The target is a 4Fe-4S dicluster domain-containing protein from Bacillota.

Target sequence: MGIHCDTTRCTGCGVCVVACMDERDRTSPLRRIVRRERVEAGEVQIAFDSRGCLHCVTTKCAPACPNGCIVKDPETGLVVHNRAPCIGCGKCAEACPFGAISFDENHIIQKCDGCIERVRRGLLPACVAACPQQALQFDR

Starting minibinder sequence: DFEELADRLFDVAVEIAEKFDSDDDRREVGQEFHEVIDEAIELSKKDPEAWKRVRPLLRLIRDILRNR

A model of the two together, with the target as the first chain:
Amino acid sequence: MGIHCDTTRCTGCGVCVVACMDERDRTSPLRRIVRRERVEAGEVQIAFDSRGCLHCVTTKCAPACPNGCIVKDPETGLVVHNRAPCIGCGKCAEACPFGAISFDENHIIQKCDGCIERVRRGLLPACVAACPQQALQFDR
Amino acid sequence: DFEELADRLFDVAVEIAEKFDSDDDRREVGQEFHEVIDEAIELSKKDPEAWKRVRPLLRLIRDILRNR
Repeated sequence: MGIHCDTTRCTGCGVCVVACMDERDRTSPLRRIVRRERVEAGEVQIAFDSRGCLHCVTTKCAPACPNGCIVKDPETGLVVHNRAPCIGCGKCAEACPFGAISFDENHIIQKCDGCIERVRRGLLPACVAACPQQALQFDR
Repeated sequence: DFEELADRLFDVAVEIAEKFDSDDDRREVGQEFHEVIDEAIELSKKDPEAWKRVRPLLRLIRDILRNR
């Protein structure tokens, strides 16, 4: 559900991070590469995971917001933050088990919106479209 | 420093051209590129104008990697 990474395909190249920065025209990417160790056939292997908001079916972030700033869009299934009522309290960031929510320079939260404007036009999220290994997938 | 960052991005592009043949090579180059991305983020925090100069270089490497 949402945007997920097949770690068996990911090489950790960071193309998805750049795609996110470029699509948003900002230096604060909403996706990051995490290096992980995996045990496979008795050997330790280095794997990479591209992490960001998963756009969960059952969100922990939305009910944590005291002002209703985070909603799941019914058409796309994407979990979107509305800035206007946001007071920057960070309760949503504390509630997210994936660390997908951060603060911008004005101490208002920022989170991936799944490139909802692209998705509404029938395109894939920028990070998914850019991945050379097709490790990132978008599921409605 | 933008010039140092640009030099490192150029080095990454050369490495892609020379040794991007295996999953291990891809992981190695990807780690280097990711380090440069982190530096680009930090530079752009100090100097917001730097992003405008760095952005096209990052796009170039992204496009090279997408086509491999």

All structures and binding outcomes described here are computed predictions, not measurements.

## Mutant 1: I41L+R59Y

After I41L+R59Y, the predicted interface is far less stable, and the starting design remains the running best. Originally, binder Ile41 rests against target Met21 and Pro29, while binder Arg59 forms a salt bridge with target Asp22. The mutant cannot be placed reliably on the target, so either the altered branching or the lost charge could be responsible.

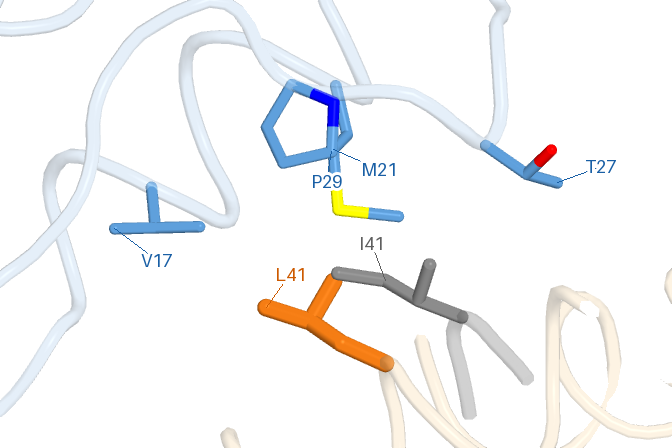
I41L near target Val17, Met21, Thr27 and Pro29, with the old side chain gray, the new one orange and target residues blue. These views use one predicted model apiece and draw its polar contacts as dashes; the discussion ignores those that don't recur across predictions.

## Mutant 2: L58F

L58F leaves the modelled stability of the complex about unchanged and is not kept. Leucine and phenylalanine both reach target Val18 from binder helix 3. Binder Phe33 and Arg62 lose contact with that valine, while binder Trp51 and Arg55 gain packing against target Asp22. The larger ring seems to redistribute contacts without net benefit.

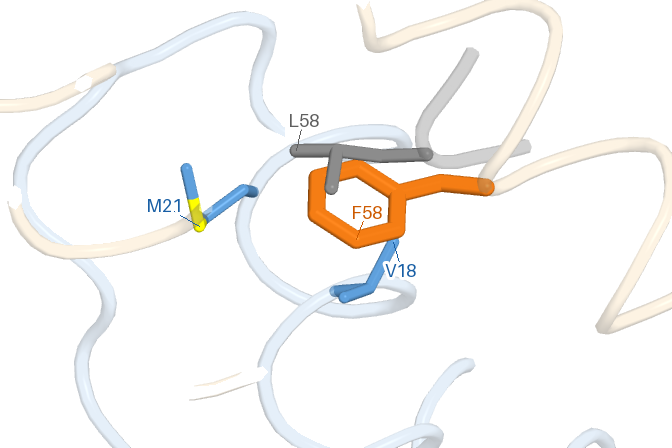
L58F beside target Val18 and Met21.

## Mutant 3: R27K+R55E

Predicted binding deteriorates sharply after R27K+R55E, and no dependable bound structure emerges. In the running best, binder Arg27 touches target Thr11, and binder Arg55 pairs with target Asp22 and Asp25. R27K preserves charge, whereas R55E would put a carboxylate beside those aspartates. Repulsion is a likely cause, although the mutations are not tested separately.

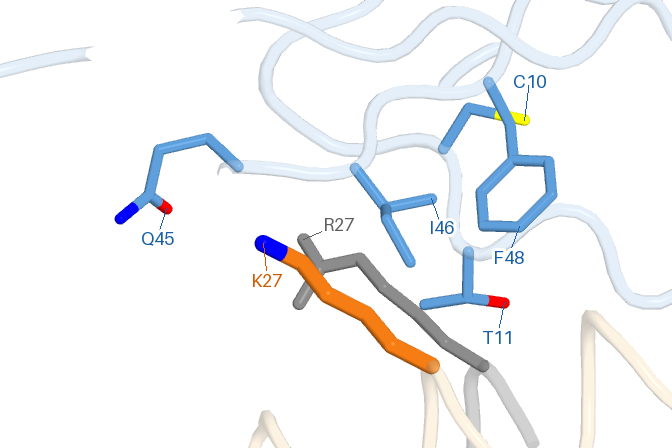
R27K near target Cys10, Thr11 and Phe48.

## Mutant 4: H34I

The H34I binder is predicted to hold the target more tightly and becomes the running best. On binder helix 2, His34 contacts target Ile33; isoleucine keeps this contact and adds target Gly14. Binder Phe33 also reaches that glycine, and binder Arg66 gains contacts with target Val15 and the Ala129 backbone. Glycine leaves the target backbone accessible, and isoleucine may fit this patch more closely than histidine does.

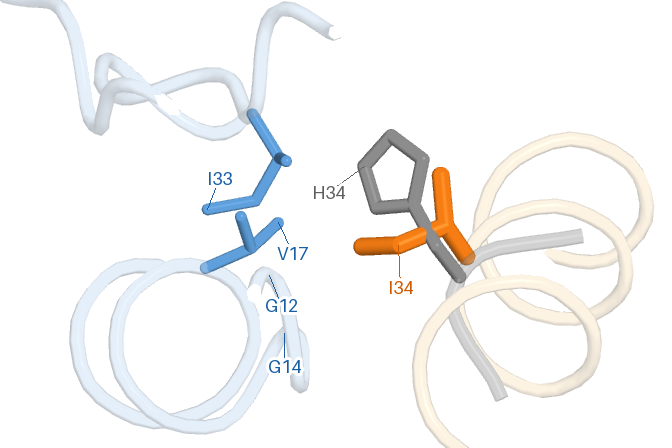
H34I among target Gly12, Gly14, Val17 and Ile33.

## Mutant 5: L65M+R66K

With L65M+R66K in place, the binder is expected to outbind the running best, and both mutations are carried forward. Near the end of binder helix 3, Met65 retains leucine's contact with target Val15. Binder Lys66 stays against target Ala130 but gives up arginine's contact with target Val15 and its hydrogen bonds to the Ala129 and Ala130 backbone. These contacts do not explain the gain.

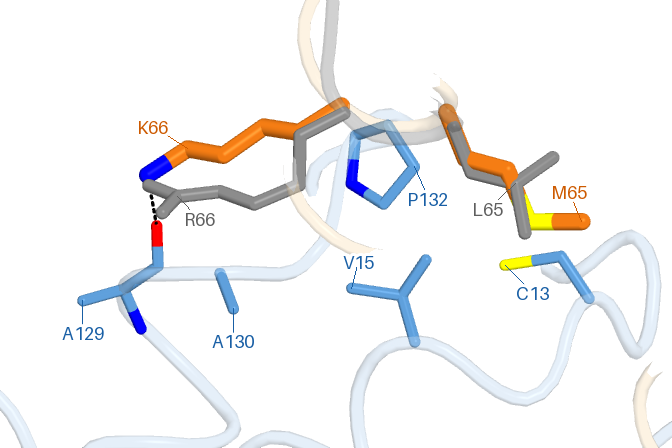
L65M+R66K near target Cys13, Val15, Ala129 and Ala130.

## Mutant 6: R26Y+I41T

The computed outcome of R26Y+I41T is a large loss of binding. Binder position 26 lets go of target Thr11. Binder Thr41 hydrogen-bonds to the backbone of target Thr27, but no longer covers target Met21 and Pro29 as isoleucine does. A polar bond may be poor compensation for that nonpolar packing, though either mutation could contribute.

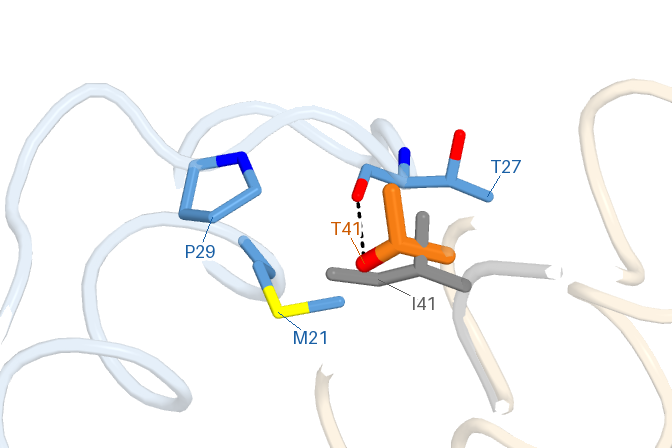
I41T beside target Met21, Thr27 and Pro29.

## Mutant 7: S44K

The modelled interface is much less stable after S44K. Ser44, on binder helix 2, sits against target Thr27. Lysine instead forms a salt bridge with target Asp25 and a hydrogen bond to the backbone of target Arg26, while binder Trp51 loses its packing against target Asp25, Arg26 and Thr27. The long side chain appears to compete with the tryptophan for this loop, so an attractive new bond may carry a cost nearby.

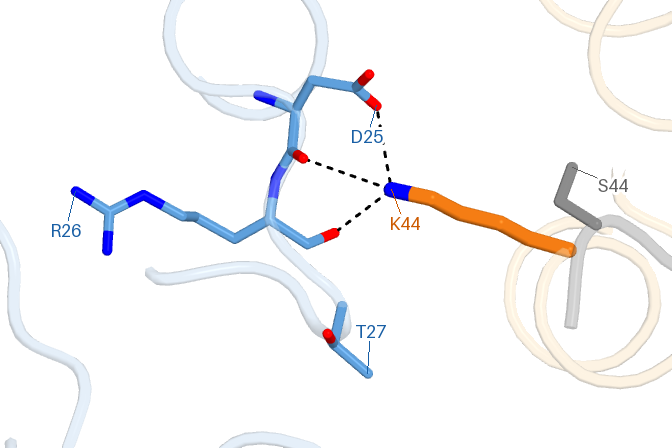
S44K beside target Asp25, Arg26 and Thr27.

## Mutant 8: W51M+R59K

W51M+R59K is predicted to destabilize the complex severely. Trp51, on binder helix 3, spans target Met21, Asp25, Arg26 and Thr27 and donates a hydrogen bond to the aspartate. Methionine reaches only target Met21 and Thr27 and has no equivalent donor. Because binder Lys59 preserves the salt bridge to target Asp22, the missing indole ring is the likelier cause.

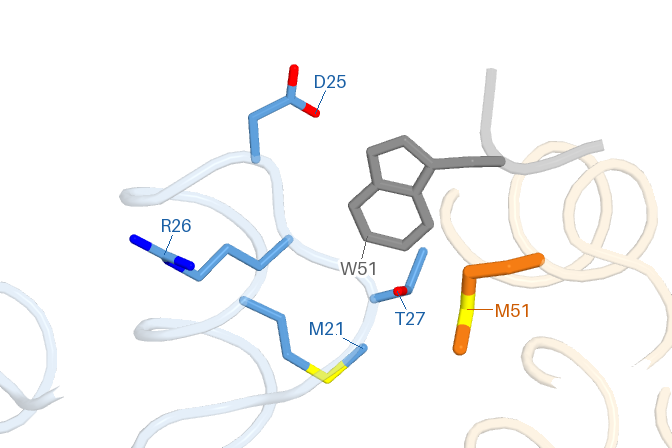
W51M near target Met21, Asp25, Arg26 and Thr27.

## Mutant 9: W51Y

Computed binding falls steeply after W51Y. Tyrosine keeps only the contact with target Met21, losing both the loop packing and the hydrogen bond to target Asp25. This single mutation isolates the importance of binder Trp51. An aromatic ring with a donor is apparently insufficient, perhaps because the site needs the breadth and geometry of an indole.

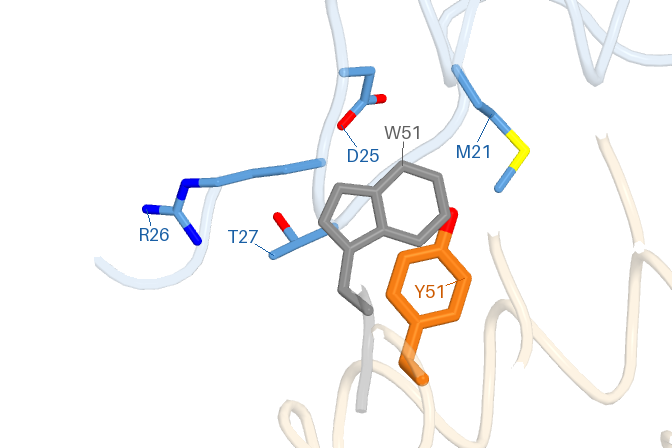
W51Y near target Met21, Asp25, Arg26 and Thr27.

## Mutant 10: R55Y+R62A

The R55Y+R62A binder is predicted to hold the target far more loosely. Binder Tyr55 still hydrogen-bonds to target Asp22 but cannot reproduce arginine's salt bridges. Binder Ala62 retains target Val18 while losing Val15, Ala19 and the bridge to Asp22. Binder Trp51 also loses its bond to target Asp25. Reduced charge pairing and reduced packing may both matter.

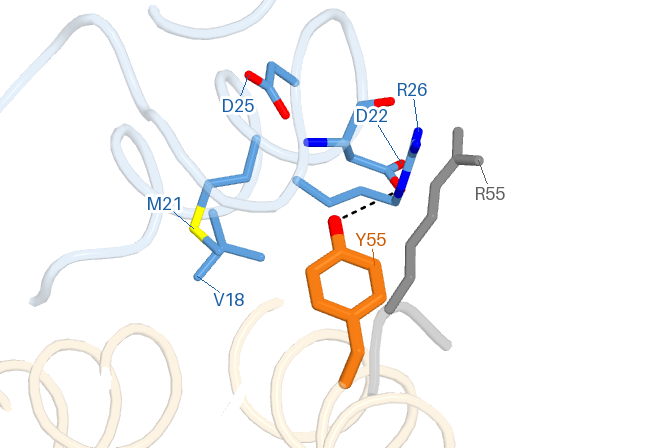
R55Y among target Met21, Asp22, Asp25 and Arg26.

## Mutant 11: R26L+W51Q

With R26L+W51Q in place, predicted binding falls far short of the running best, and the binder finds no convincing position. Before mutation, binder Arg26 touches target Thr11, and binder Trp51 covers target Met21 and the adjoining loop. Glutamine can donate a hydrogen bond but lacks a broad ring. This fits the earlier results at position 51, although R26L may contribute.

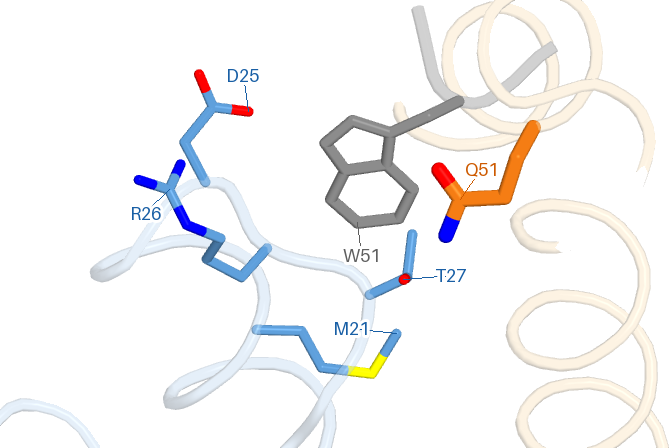
W51Q laid onto the earlier design's pose, near target Met21, Asp25, Arg26 and Thr27.

## Mutant 12: D23E+R62L

D23E+R62L brings a large loss of predicted binding. Binder position 23 only grazes the target with either acidic residue. Binder Leu62 preserves arginine's contacts with target Val15, Val18 and Ala19, but loses the salt bridge to Asp22. Since the packing survives, the comparison suggests that arginine's charge matters here, though D23E cannot be excluded.

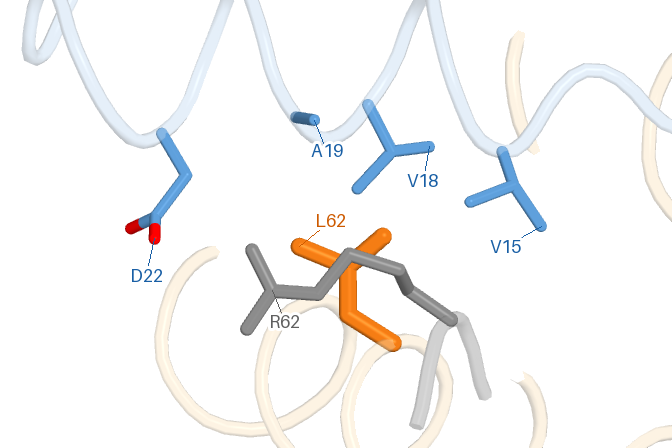
R62L beside target Val15, Val18, Ala19 and Asp22.

## Mutant 13: F20Y+I34L

The predicted interface is more stable after F20Y+I34L, making this mutant the running best. In a binder loop, Tyr20 brushes target Cys13, whereas phenylalanine makes no lasting contact. Binder Leu34 meets target Gly14 and Ile33 just as isoleucine does. A subtle improvement in fit is possible, but the contacts do not show which mutation helps.

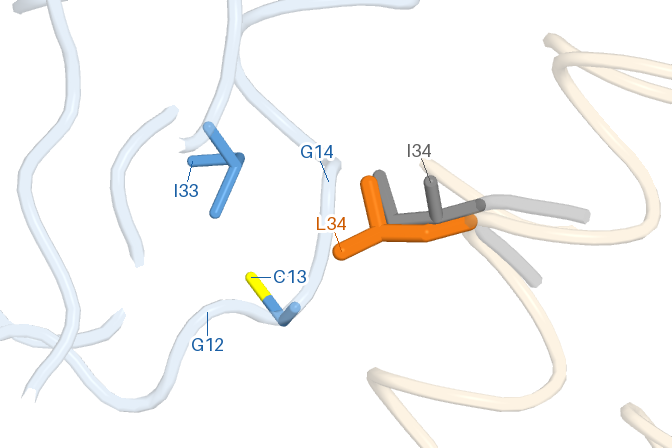
I34L among target Gly12, Cys13, Gly14 and Ile33.

## Mutant 14: G30A+W51Y

G30A+W51Y strongly destabilizes the modelled complex, leaving no trustworthy bound arrangement. Binder Gly30 lies at the edge of contact with target Gly12 and Cys13, where an added methyl group might crowd the backbone. However, W51Y alone already weakens predicted binding greatly and removes the contacts around target Asp25, so the effect of G30A remains unknown.

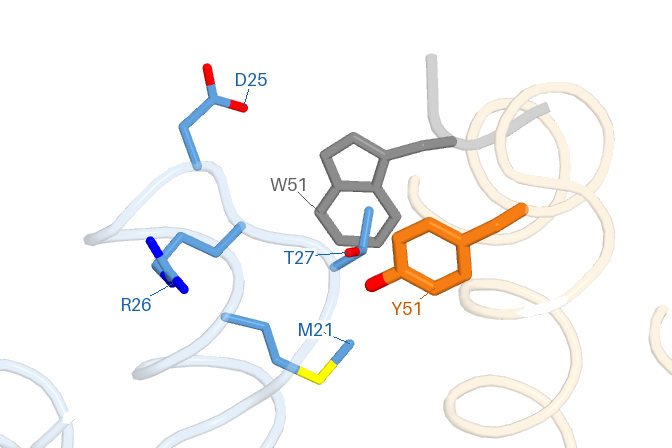
W51Y beside target Met21, Asp25, Arg26 and Thr27.

## Mutant 15: K19H+I41V

Predicted binding remains comparable after K19H+I41V, and the running best stands. Binder position 19 makes no persistent target contact before or after. Binder Val41 only skims target Met21, Thr27 and Pro29, so isoleucine's full packing seems dispensable. Valine is both nonpolar and beta-branched, which may distinguish it from the leucine and threonine tried earlier, though each comes with another mutation.

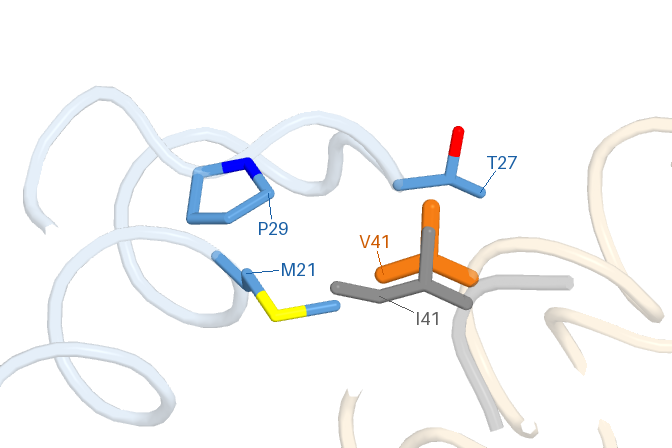
I41V beside target Met21, Thr27 and Pro29.

## Mutant 16: F33W+R62L

The F33W+R62L mutant is expected to bind much more loosely. Binder Trp33 keeps phenylalanine's contact with target Val18, extends to Cys13 and Gly14, and hydrogen-bonds to the Cys13 backbone. Meanwhile, binder Leu34 loses target Gly14, and binder Leu62 again lacks the bridge to target Asp22. The recurrence of R62L strengthens the case for a positive charge there without proving it.

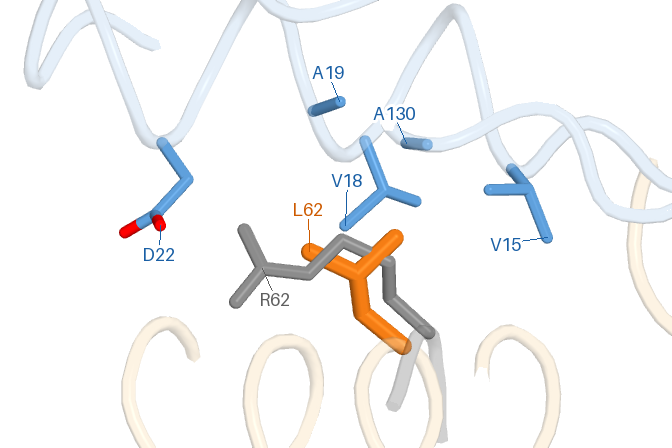
R62L near target Val15, Val18, Ala19, Asp22 and Ala130.

## Mutant 17: S44K

With S44K added to the current running best, the binder is again predicted to underperform by a wide margin. Lysine trades serine's contact with target Thr27 for bonds to target Asp25 and the Arg26 backbone, and binder Trp51 loses its packing against those same residues. The repetition supports the idea of competition for the loop.

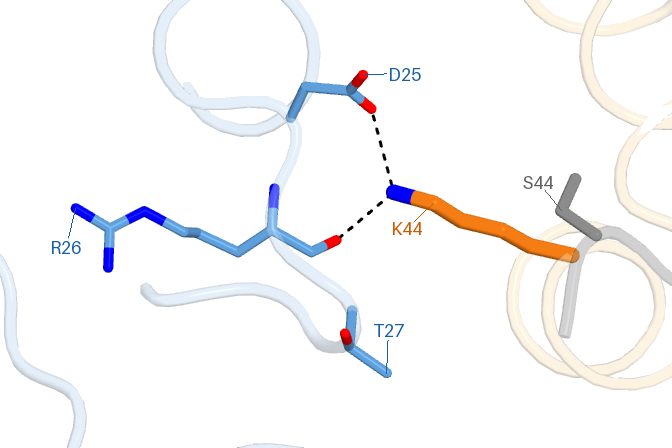
S44K near target Asp25, Arg26 and Thr27.

## Mutant 18: L34Y+K45Q

The outcome of L34Y+K45Q is a gain in predicted binding, and both mutations are kept. Binder Tyr34 retains target Gly14 and Ile33, adds Cys13 and hydrogen-bonds to the Ile33 backbone. Binder Gln45 bonds to the backbone of target Thr27, whereas lysine has no consistent partner. Binder Trp51 loses its packing against target Asp25 but keeps the hydrogen bond. The new backbone bonds may anchor binder helix 2, although neither mutation can be credited alone.

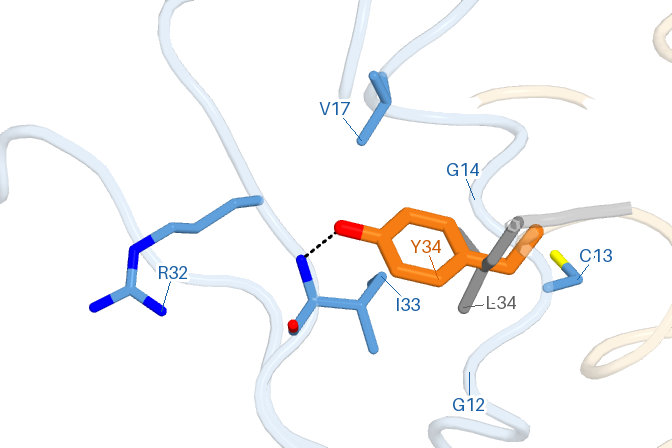
L34Y among target Cys13, Gly14, Val17, Arg32 and Ile33.

## The resulting design

Mutant 18 is the best design overall, with predicted binding far better than at the start. It carries F20Y+H34Y+K45Q+L65M+R66K.

Final sequence: DFEELADRLFDVAVEIAEKYDSDDDRREVGQEFYEVIDEAIELSQKDPEAWKRVRPLLRLIRDIMKNR

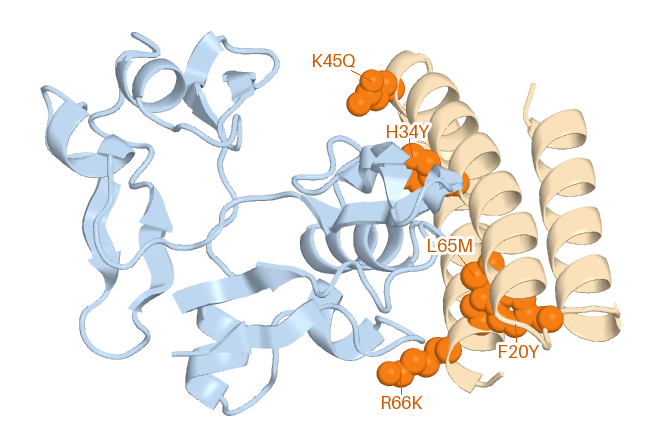
The whole final complex, with the target pale blue, the binder pale orange and side chains that differ from the start as orange spheres.

The predictions favor a binder that covers the target's nonpolar helix face and pairs with the acidic residues beside it. On binder helix 3, this means tryptophan at 51 for target Met21 and the adjoining loop, positive side chains at 55, 59 and 62 for the patch formed by target Asp22 and Asp25, and hydrophobic residues at 58 and 65 for target Val18 and Val15. The evidence for tryptophan is direct, while that for the charges comes from paired mutations.

On binder helix 2, the favored arrangement has nonpolar residues at 33 and 37, isoleucine or valine at 41, and a small serine at 44. Position 34 suits a side chain that fits over target Gly14 and Ile33, with tyrosine there and glutamine at 45 also bonding to the target backbone. The predictions argue against replacing binder Trp51, putting lysine at 44, or removing or reversing the positive charges that face the target's aspartates.